# Side-chain edits to an antibody Fv designed against a Paenibacillus DUF4279 protein

The target was a DUF4279 domain-containing protein from Paenibacillus.

Target sequence: MSITGNCSLNISSTNLDFDLLGKLNLTPTSVVGKGDFLTSKRKALYDVWIFEIQITNTFPLNNALESIAGHLSNVRHELSSLKSRYDVSLNCYLRSDYAQMGIDIAPEILKSIAELELGLQIHILSFGGVDS

Starting Fv, numbered sequentially along each chain: VH: EVKLHQSGAELVNPGASVKISCKAPGYSFFNNAIEWVKQRPGHGLEWIGEILLDDGETNYNEKFKDKATFTADTSSNTAYMQLSSLTSDDSAVYYCAKSNIQYWGQGTTVTVSS VL: DIELTQSPSSMYASLGERVTITCKASQDIRDRVNWFQQKPGKSPKTLIYHTKFLMDGVPSRFSGSGSGQDYSLIISSLEFEDMGIYYCLQYYSPTRTFGGGTKLELK

Co-folded model of the target and the binder:
Amino acid sequence: MSITGNCSLNISSTNLDFDLLGKLNLTPTSVVGKGDFLTSKRKALYDVWIFEIQITNTFPLNNALESIAGHLSNVRHELSSLKSRYDVSLNCYLRSDYAQMGIDIAPEILKSIAELELGLQIHILSFGGVDS
Amino acid sequence: EVKLHQSGAELVNPGASVKISCKAPGYSFFNNAIEWVKQRPGHGLEWIGEILLDDGETNYNEKFKDKATFTADTSSNTAYMQLSSLTSDDSAVYYCAKSNIQYWGQGTTVTVSS
Amino acid sequence: DIELTQSPSSMYASLGERVTITCKASQDIRDRVNWFQQKPGKSPKTLIYHTKFLMDGVPSRFSGSGSGQDYSLIISSLEFEDMGIYYCLQYYSPTRTFGGGTKLELK
């Protein structure tokens, strides 16, 4: 089954200390500060730090989650400090052109995420684009 | 790694229009904007504006609002910039960028012939 | 629009020299500054995001600092590959603006 999208580590707060986030040794794919314009008419309500890995036919969800969880295992003390102060979660944005999709998360990946004590949010965009 | 892929170089006549594409990787829940930047030879960088790929909302630099028009194809995650009424001042390299201009496309050279 | 005044506009420096490039904003931009390097015929390469954080693969001789209206890019020991044009960007306002650039040439 072909699913695309991304998997991300999201860290948010009304006041993030970006020096502490730098200790994760991850280059964020996006940084949004409270009060930043998201559009010409909308401002961000929170500081948000995001590191995304794209999900493709050759780099599926399990690989993306394993990559993020593996890195975070090497910085557990820094992650634990951030979790005590901020909202920290794994967020998967999954996309399919079919009306129905199935996802599979390997048991060892679920164990790693659970040991890191991270929430996992899954956002699904499933198109019913098949005409009969 | 964030890769932005732009359409190829354009040689066009004065007064014509040109349309440049920028294909972005994936969908981002935050900061889903594609930003556009102009660079003329020997000149600095100028921000043209942005378009959000999810709903097509645009924000233009006032200097370029009568020159550039942004559109997007959400299904292919592709942004477009059309430049109209071309003059020699529009000869430049045009870049797309993402994530508060942290990631850059390879650039598209537009040359307006005399 | 927020004006960024970048200094110097050009400079010559020797290998091994410490180089400092400054970017002054017309108002407080709350650390929303990126720094880029551009070599002839190439797209800009982001060196530093959010004032002081290095992009992956950028040598540790590069650093950034600043707050409020005053920001700096520092090269601790200049190498030959560091020649090019350097730009700052503010992304604090919805209308992004760039510094005028600093051309760095070998002495």

All structures and binding outcomes described here were computational predictions, and none was measured experimentally.

## Round 1: VH tyrosine 27 to arginine

With VH tyrosine 27 changed to arginine, the Fv was predicted to bind more weakly than the starting design, which remained the template for further edits. In CDR-H1, Tyr27 had rested against target Tyr93 and formed a backbone hydrogen bond to target Asn6. The variant could not be placed reliably on the target, so its contacts were unknown. Arginine offers the same backbone groups, which suggested that the cost lay in trading an aromatic ring for a flexible, charged side chain.

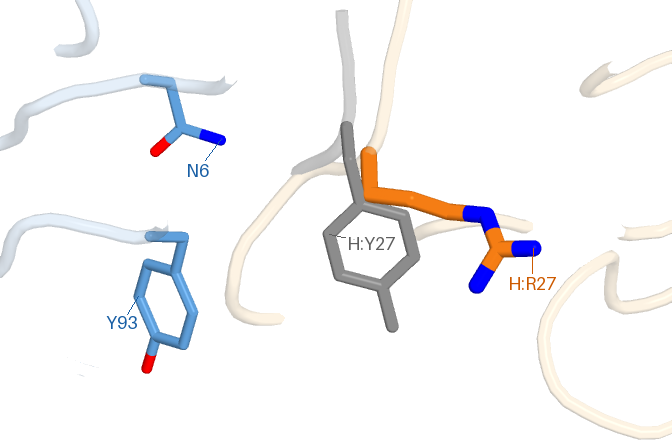
VH tyrosine 27 (gray) to arginine (orange), with target Asn6 and Tyr93 in blue. Dashes in these pictures mark polar contacts in a single prediction; the discussion ignores those that don't recur across predictions.

## Round 2: VH asparagine 31 to aspartate

Changing VH asparagine 31 to aspartate gave a variant predicted to bind far more weakly, and the edit was dropped. This CDR-H1 asparagine had only grazed target Ser30, and no dependable complex emerged for the aspartate. So slight a contact did not explain so large a loss. Because the two side chains are almost the same size, the added negative charge was the likeliest cause.

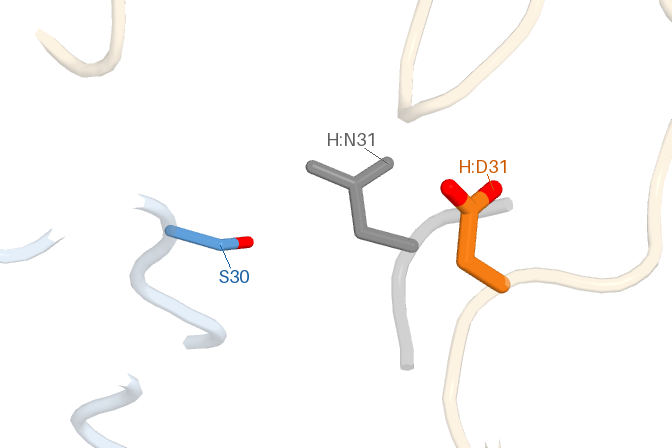
VH asparagine 31 to aspartate, shown with target Ser30.

## Round 3: VH phenylalanine 29 to leucine

The edit of VH phenylalanine 29 to leucine left predicted binding about the same. Phe29, also in CDR-H1, had made marginal contact with target Glu52, whereas the leucine settled against target Tyr93. The position appeared to accept either hydrophobic side chain, but the new contact brought no clear advantage, and the template kept phenylalanine.

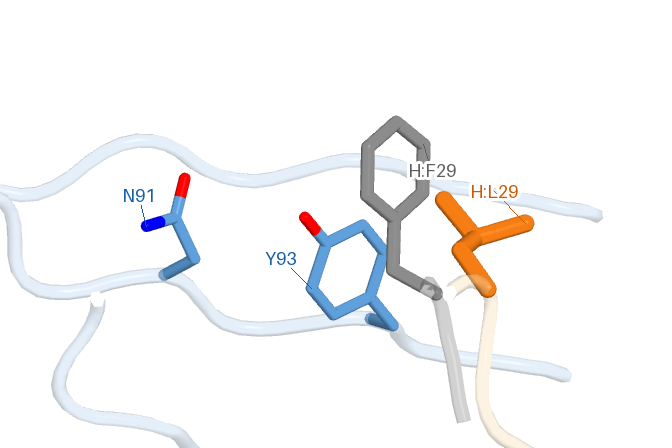
VH phenylalanine 29 to leucine, shown with target Asn91 and Tyr93.

## Round 4: VL phenylalanine 53 to leucine

A variant carrying VL phenylalanine 53 to leucine was predicted to bind more weakly and was set aside. In the template, this CDR-L2 ring lay against Phe18 and Asp19 on a target helix. The placement of the variant was uncertain. Leucine preserves hydrophobic character but lacks a broad, flat face, so it may have covered the helical patch less well.

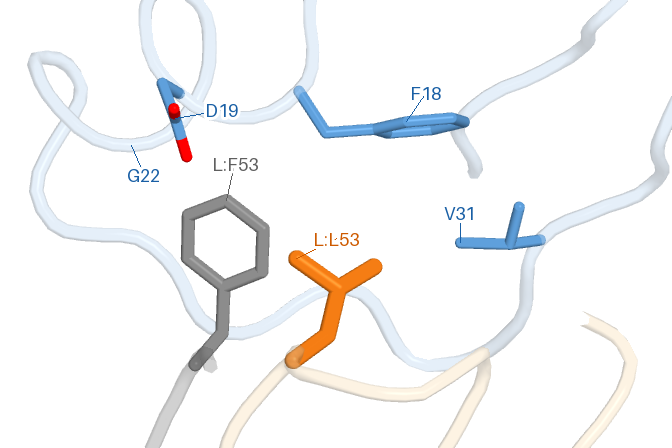
VL phenylalanine 53 to leucine, with target Phe18, Asp19, Gly22 and Val31.

## Round 5: VH phenylalanine 30 to glutamate and VL tyrosine 49 to lysine

Together, VH phenylalanine 30 to glutamate and VL tyrosine 49 to lysine produced an Fv predicted to bind far more weakly. Neither edit was retained. VH Phe30 in CDR-H1 had covered the target strand residues Val48 and Ile50, while the framework residue VL Tyr49 had leaned on target Pro28.

No trustworthy arrangement was found for the variant. Each edit put a charge where an aromatic ring had met nonpolar target surface, which offers little to repay the cost of stripping water from a charged group. Either edit or both could have caused the loss.

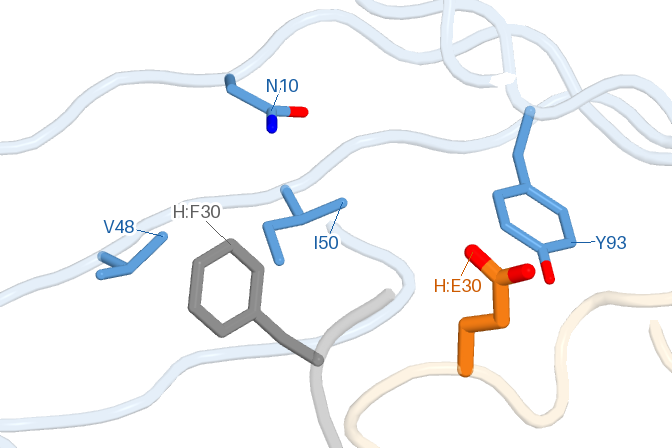
VH phenylalanine 30 to glutamate, with the variant superimposed on the template's pose and target Asn10, Val48, Ile50 and Tyr93 drawn.

## Round 6: VH serine 99 to histidine

After the edit of VH serine 99 to histidine, the design was predicted to bind more weakly, so serine stayed. From CDR-H3, Ser99 had hydrogen-bonded to the backbone of target Thr29, a strand residue. The histidine variant had no well-defined position on the target. A short side chain must sit close to a backbone to bond with it, and the site may have left too little room for an imidazole ring.

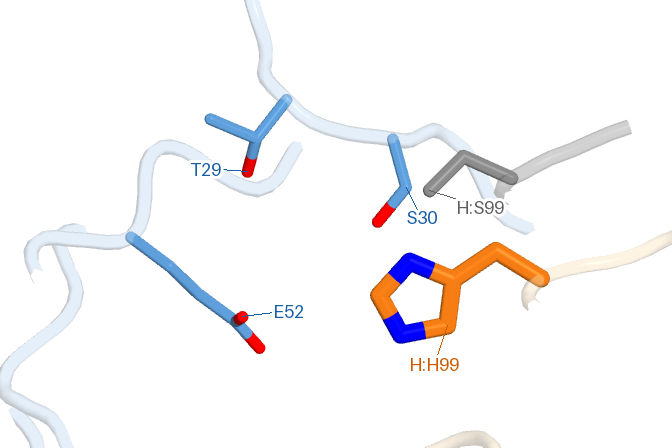
VH serine 99 to histidine, with target Thr29, Ser30 and Glu52.

## Round 7: VH serine 28 to asparagine and VH asparagine 31 to glycine

Predicted binding was essentially unchanged when VH serine 28 to asparagine was combined with VH asparagine 31 to glycine, and the pair was not carried forward. The hydrogen bond from VH Ser28 to target Glu52 gave way to glancing contacts with target Asn6 and Glu52. VH Gly31 made no consistent contact, where the asparagine had brushed target Ser30.

The Fv also shifted on the target. VH Pro25 and Gly26 lost their contacts with target Gln54, and VH Phe30 left target Val48. In exchange, VH Phe29 met target Leu38 and Ile50, and VH Phe30 reached target Ser30. These gains and losses plausibly offset one another. The tolerance of glycine, at least in this pairing, supported the idea that aspartate had done harm in round 2 through its charge.

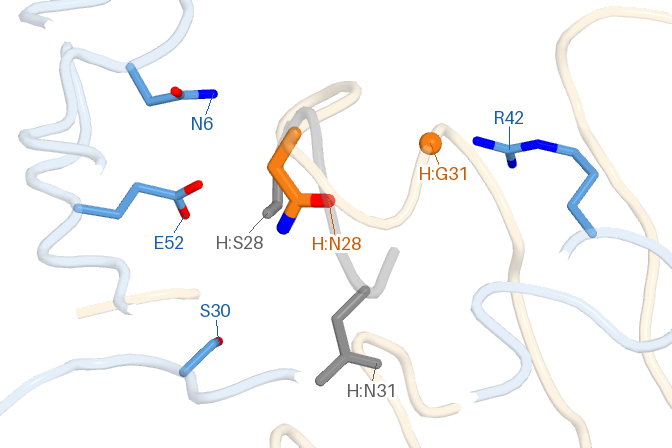
VH serine 28 to asparagine and VH asparagine 31 to glycine, with target Asn6, Ser30, Arg42 and Glu52.

## Round 8: VH tyrosine 103 to phenylalanine

The Fv bearing VH tyrosine 103 to phenylalanine was predicted to bind more weakly, leaving the template as it was. Tyr103 in CDR-H3 had both hydrogen-bonded to the backbone of target Pro28 and lain against target Thr29. The variant's contacts could not be assigned with confidence. Since phenylalanine lacks only the hydroxyl, loss of that hydrogen bond was the simplest interpretation.

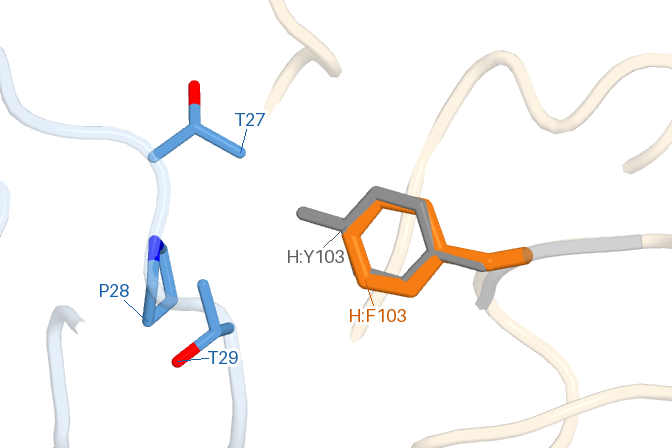
VH tyrosine 103 to phenylalanine, with the variant overlaid on the template's pose and target Thr27, Pro28 and Thr29 drawn.

## Round 9: VH phenylalanine 30 to proline and VH asparagine 31 to aspartate

Pairing VH phenylalanine 30 to proline with VH asparagine 31 to aspartate yielded a design predicted to bind far more weakly, and both edits were discarded. No reliable complex was obtained. Proline removed the ring that had covered target Val48 and Ile50 and may have distorted CDR-H1. However, aspartate at the position bordering target Ser30 had already caused a large loss alone, so this round did not establish any separate cost for proline.

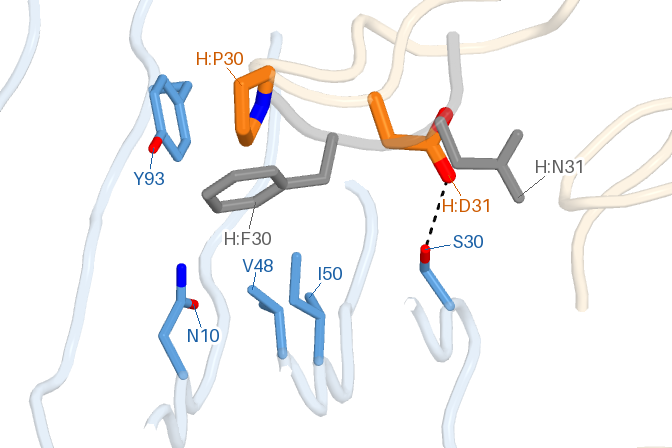
VH phenylalanine 30 to proline and VH asparagine 31 to aspartate, with target Asn10, Ser30, Val48, Ile50 and Tyr93.

## Round 10: VL phenylalanine 53 to isoleucine

With VL phenylalanine 53 changed to isoleucine, the Fv was predicted to bind more weakly, and phenylalanine was kept. Whether any contact with target Phe18 and Asp19 survived was unclear, because the variant could not be positioned with confidence. Both leucine and isoleucine had now fallen short, suggesting that this helical patch favored the size or aromatic face of the ring over hydrophobicity alone.

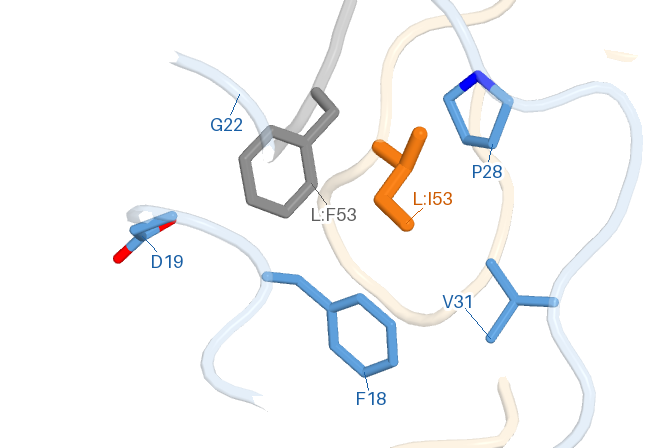
VL phenylalanine 53 to isoleucine, with target Phe18, Asp19, Gly22, Pro28 and Val31.

## Round 11: VH alanine 33 to lysine

Changing VH alanine 33 to lysine gave a variant predicted to bind more tightly, which became the new template. The CDR-H1 alanine had made no persistent contact, whereas lysine hydrogen-bonded to the backbone of Leu38 in a target loop. Its length probably let the amino group reach a carbonyl across a gap that alanine could not span. Elsewhere, VH Asn31 settled against target Ser30 and VH Tyr27 lost its contact with target Tyr93, so adjustments along CDR-H1 may also have affected the result.

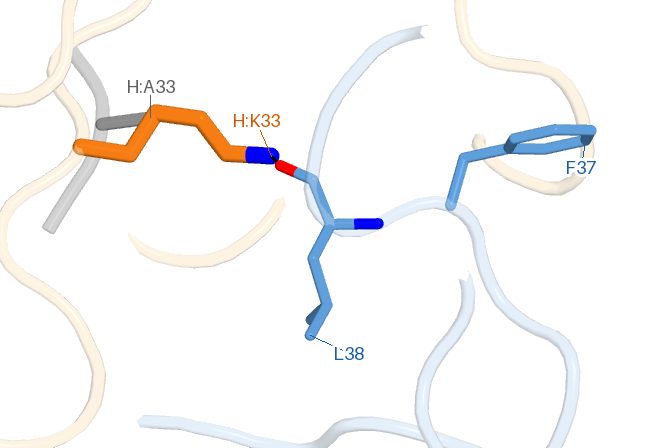
VH alanine 33 to lysine, shown with target Phe37 and Leu38.

## Round 12: VH serine 99 to asparagine

Made on the template containing VH Lys33, the edit of VH serine 99 to asparagine led to a design predicted to bind more weakly. It was not adopted. Asparagine preserved the hydrogen bond to the backbone of target Thr29, but the packing between VH Asn31 and target Ser30 disappeared. As with histidine, extra bulk may have disturbed a close fit, even though the bond itself could still form.

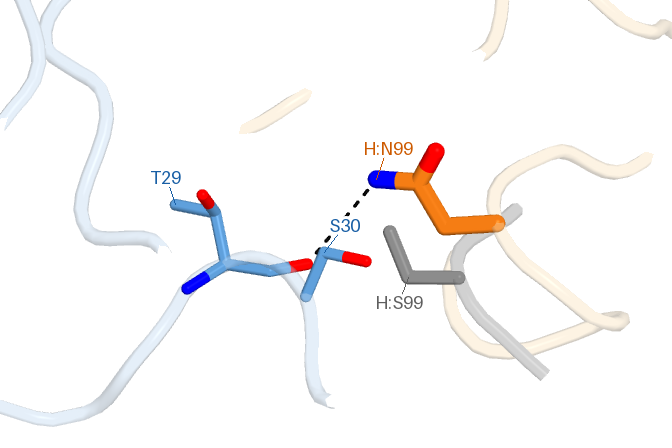
VH serine 99 to asparagine, shown with target Thr29 and Ser30.

## Round 13: VH glutamine 102 to leucine

A variant carrying VH glutamine 102 to leucine was predicted to bind more tightly and replaced the template. Gln102 in CDR-H3 had hydrogen-bonded to the backbone of target Pro28, a residue that the leucine only skimmed. The local contacts therefore did not explain the improvement.

The gains appeared in CDR-H1, where VH Phe30 and Asn31 both closed against target Leu38, and Asn31 also bonded to its backbone. Meanwhile, VH Asn31 left target Ser30, and VH Pro25 and Gly26 released target Gln54. One possibility was that giving up the glutamine's bond let the Fv settle toward the target's Leu38 loop.

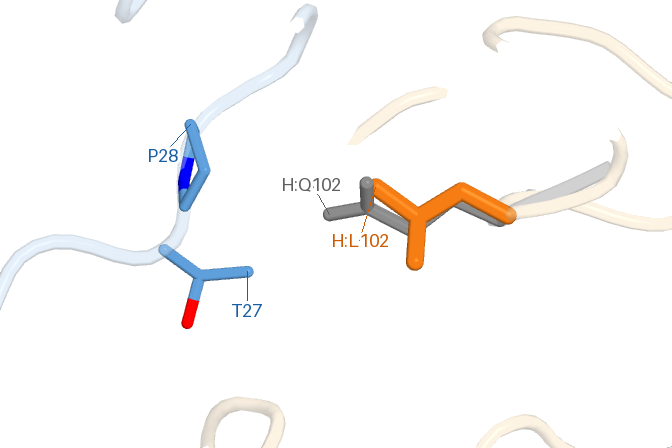
VH glutamine 102 to leucine, shown with target Thr27 and Pro28.

## Round 14: VH serine 28 to threonine and VL histidine 50 to leucine

When VH serine 28 to threonine was combined with VL histidine 50 to leucine, the Fv was predicted to bind more tightly, and both edits entered the template. Threonine retained a hydroxyl and kept the serine's hydrogen bond to target Glu52. In CDR-L2, His50 had by this stage only a faint contact with target Phe18, whereas leucine nestled against both Phe18 and Val31 of the target. Better filling of this nonpolar patch was a plausible explanation, but neither edit was tested alone, so the gain belonged to the pair.

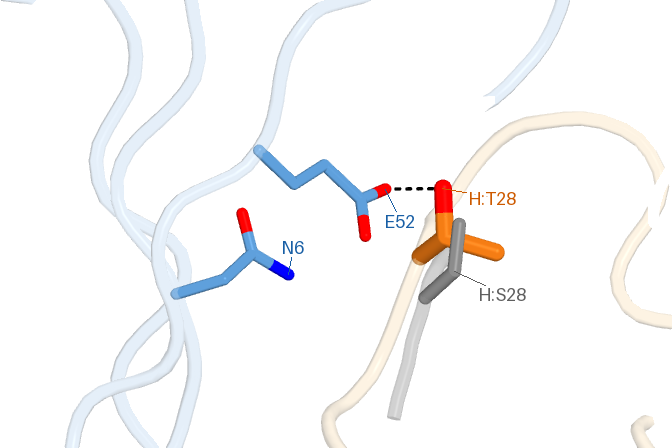
VH serine 28 to threonine, shown with target Asn6 and Glu52.

## Round 15: VH tyrosine 103 to proline

The design with VH tyrosine 103 changed to proline was predicted to bind more weakly, and the template kept tyrosine. Proline had no lasting contact with the target, forfeiting both the bond to the Pro28 backbone and the packing against Thr29. Target Thr29 also lost its contact with VH Val2 and its hydrogen bond with VH Ser99, while VL Leu50 parted from target Val31. New packing of VH Thr28 against target Glu52, and of VH Ile101 against target Ser30 and Val31, evidently did not compensate. Together with round 8, this suggested that the complete tyrosine side chain helped anchor this segment of the target.

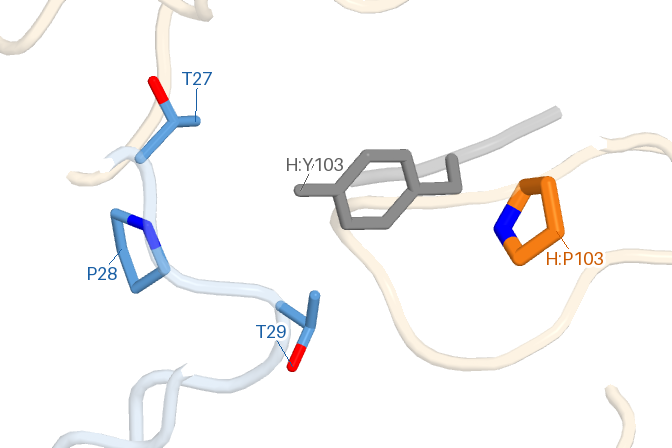
VH tyrosine 103 to proline, with target Thr27, Pro28 and Thr29.

## The combined edits

The best design was the template from round 14. It carried VH serine 28 to threonine, VH alanine 33 to lysine, VH glutamine 102 to leucine and VL histidine 50 to leucine, and was predicted to bind far more tightly than the starting Fv.

Final sequence: VH: EVKLHQSGAELVNPGASVKISCKAPGYTFFNNKIEWVKQRPGHGLEWIGEILLDDGETNYNEKFKDKATFTADTSSNTAYMQLSSLTSDDSAVYYCAKSNILYWGQGTTVTVSS VL: DIELTQSPSSMYASLGERVTITCKASQDIRDRVNWFQQKPGKSPKTLIYLTKFLMDGVPSRFSGSGSGQDYSLIISSLEFEDMGIYYCLQYYSPTRTFGGGTKLELK

Its interface was modelled with confidence. VH Phe30 lay among target Val32, Leu38, Val48 and Ile50, while VH Glu50, Glu57 and Asn59 in CDR-H2 engaged the target loop from Thr39 to Arg42. The contacts with target Gln54 lost in round 13 were present again, and the VH Asn31 hydrogen bond gained in that round was absent, so explanations resting on those contacts remained tentative.

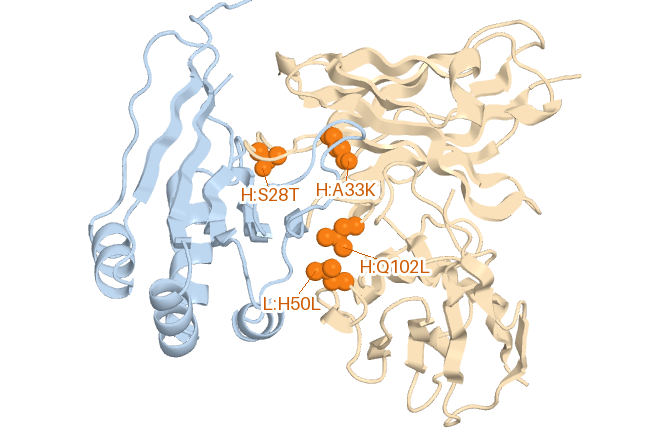
The whole final complex, with the target in pale blue, the Fv in pale orange and the side chains that differ from the start as orange spheres.

## What the predictions favored against this target

The predictions favored hydrogen bonds to the target's backbone. The target stretch from Pro28 to Val31 was held by VH Tyr103, Ser99 and Asn100, with tyrosine preferred at 103 and the small serine at 99. A long donor, lysine at VH 33, extended this pattern to target Leu38. Not every such bond was needed, since leucine outperformed glutamine at VH 102.

Nonpolar target patches were best matched by an aromatic ring at VL 53 against Phe18 and, on the evidence of paired edits only, by leucine at VL 50 and aromatic residues at VH 30 and VL 49. A small hydroxyl-bearing residue at VH 28 suited target Glu52. Salt bridges from VL Arg32 to target Asp36 and from VL Lys52 to target Asp19 appeared in both the starting and final models but were never tested.

The predictions argued most strongly against aspartate at VH 31 and against placing glutamate at VH 30 together with lysine at VL 49. They also disfavored arginine at VH 27, bulkier residues at VH 99, aliphatic replacements at VL 53, and loss of the tyrosine at VH 103, even of its hydroxyl alone.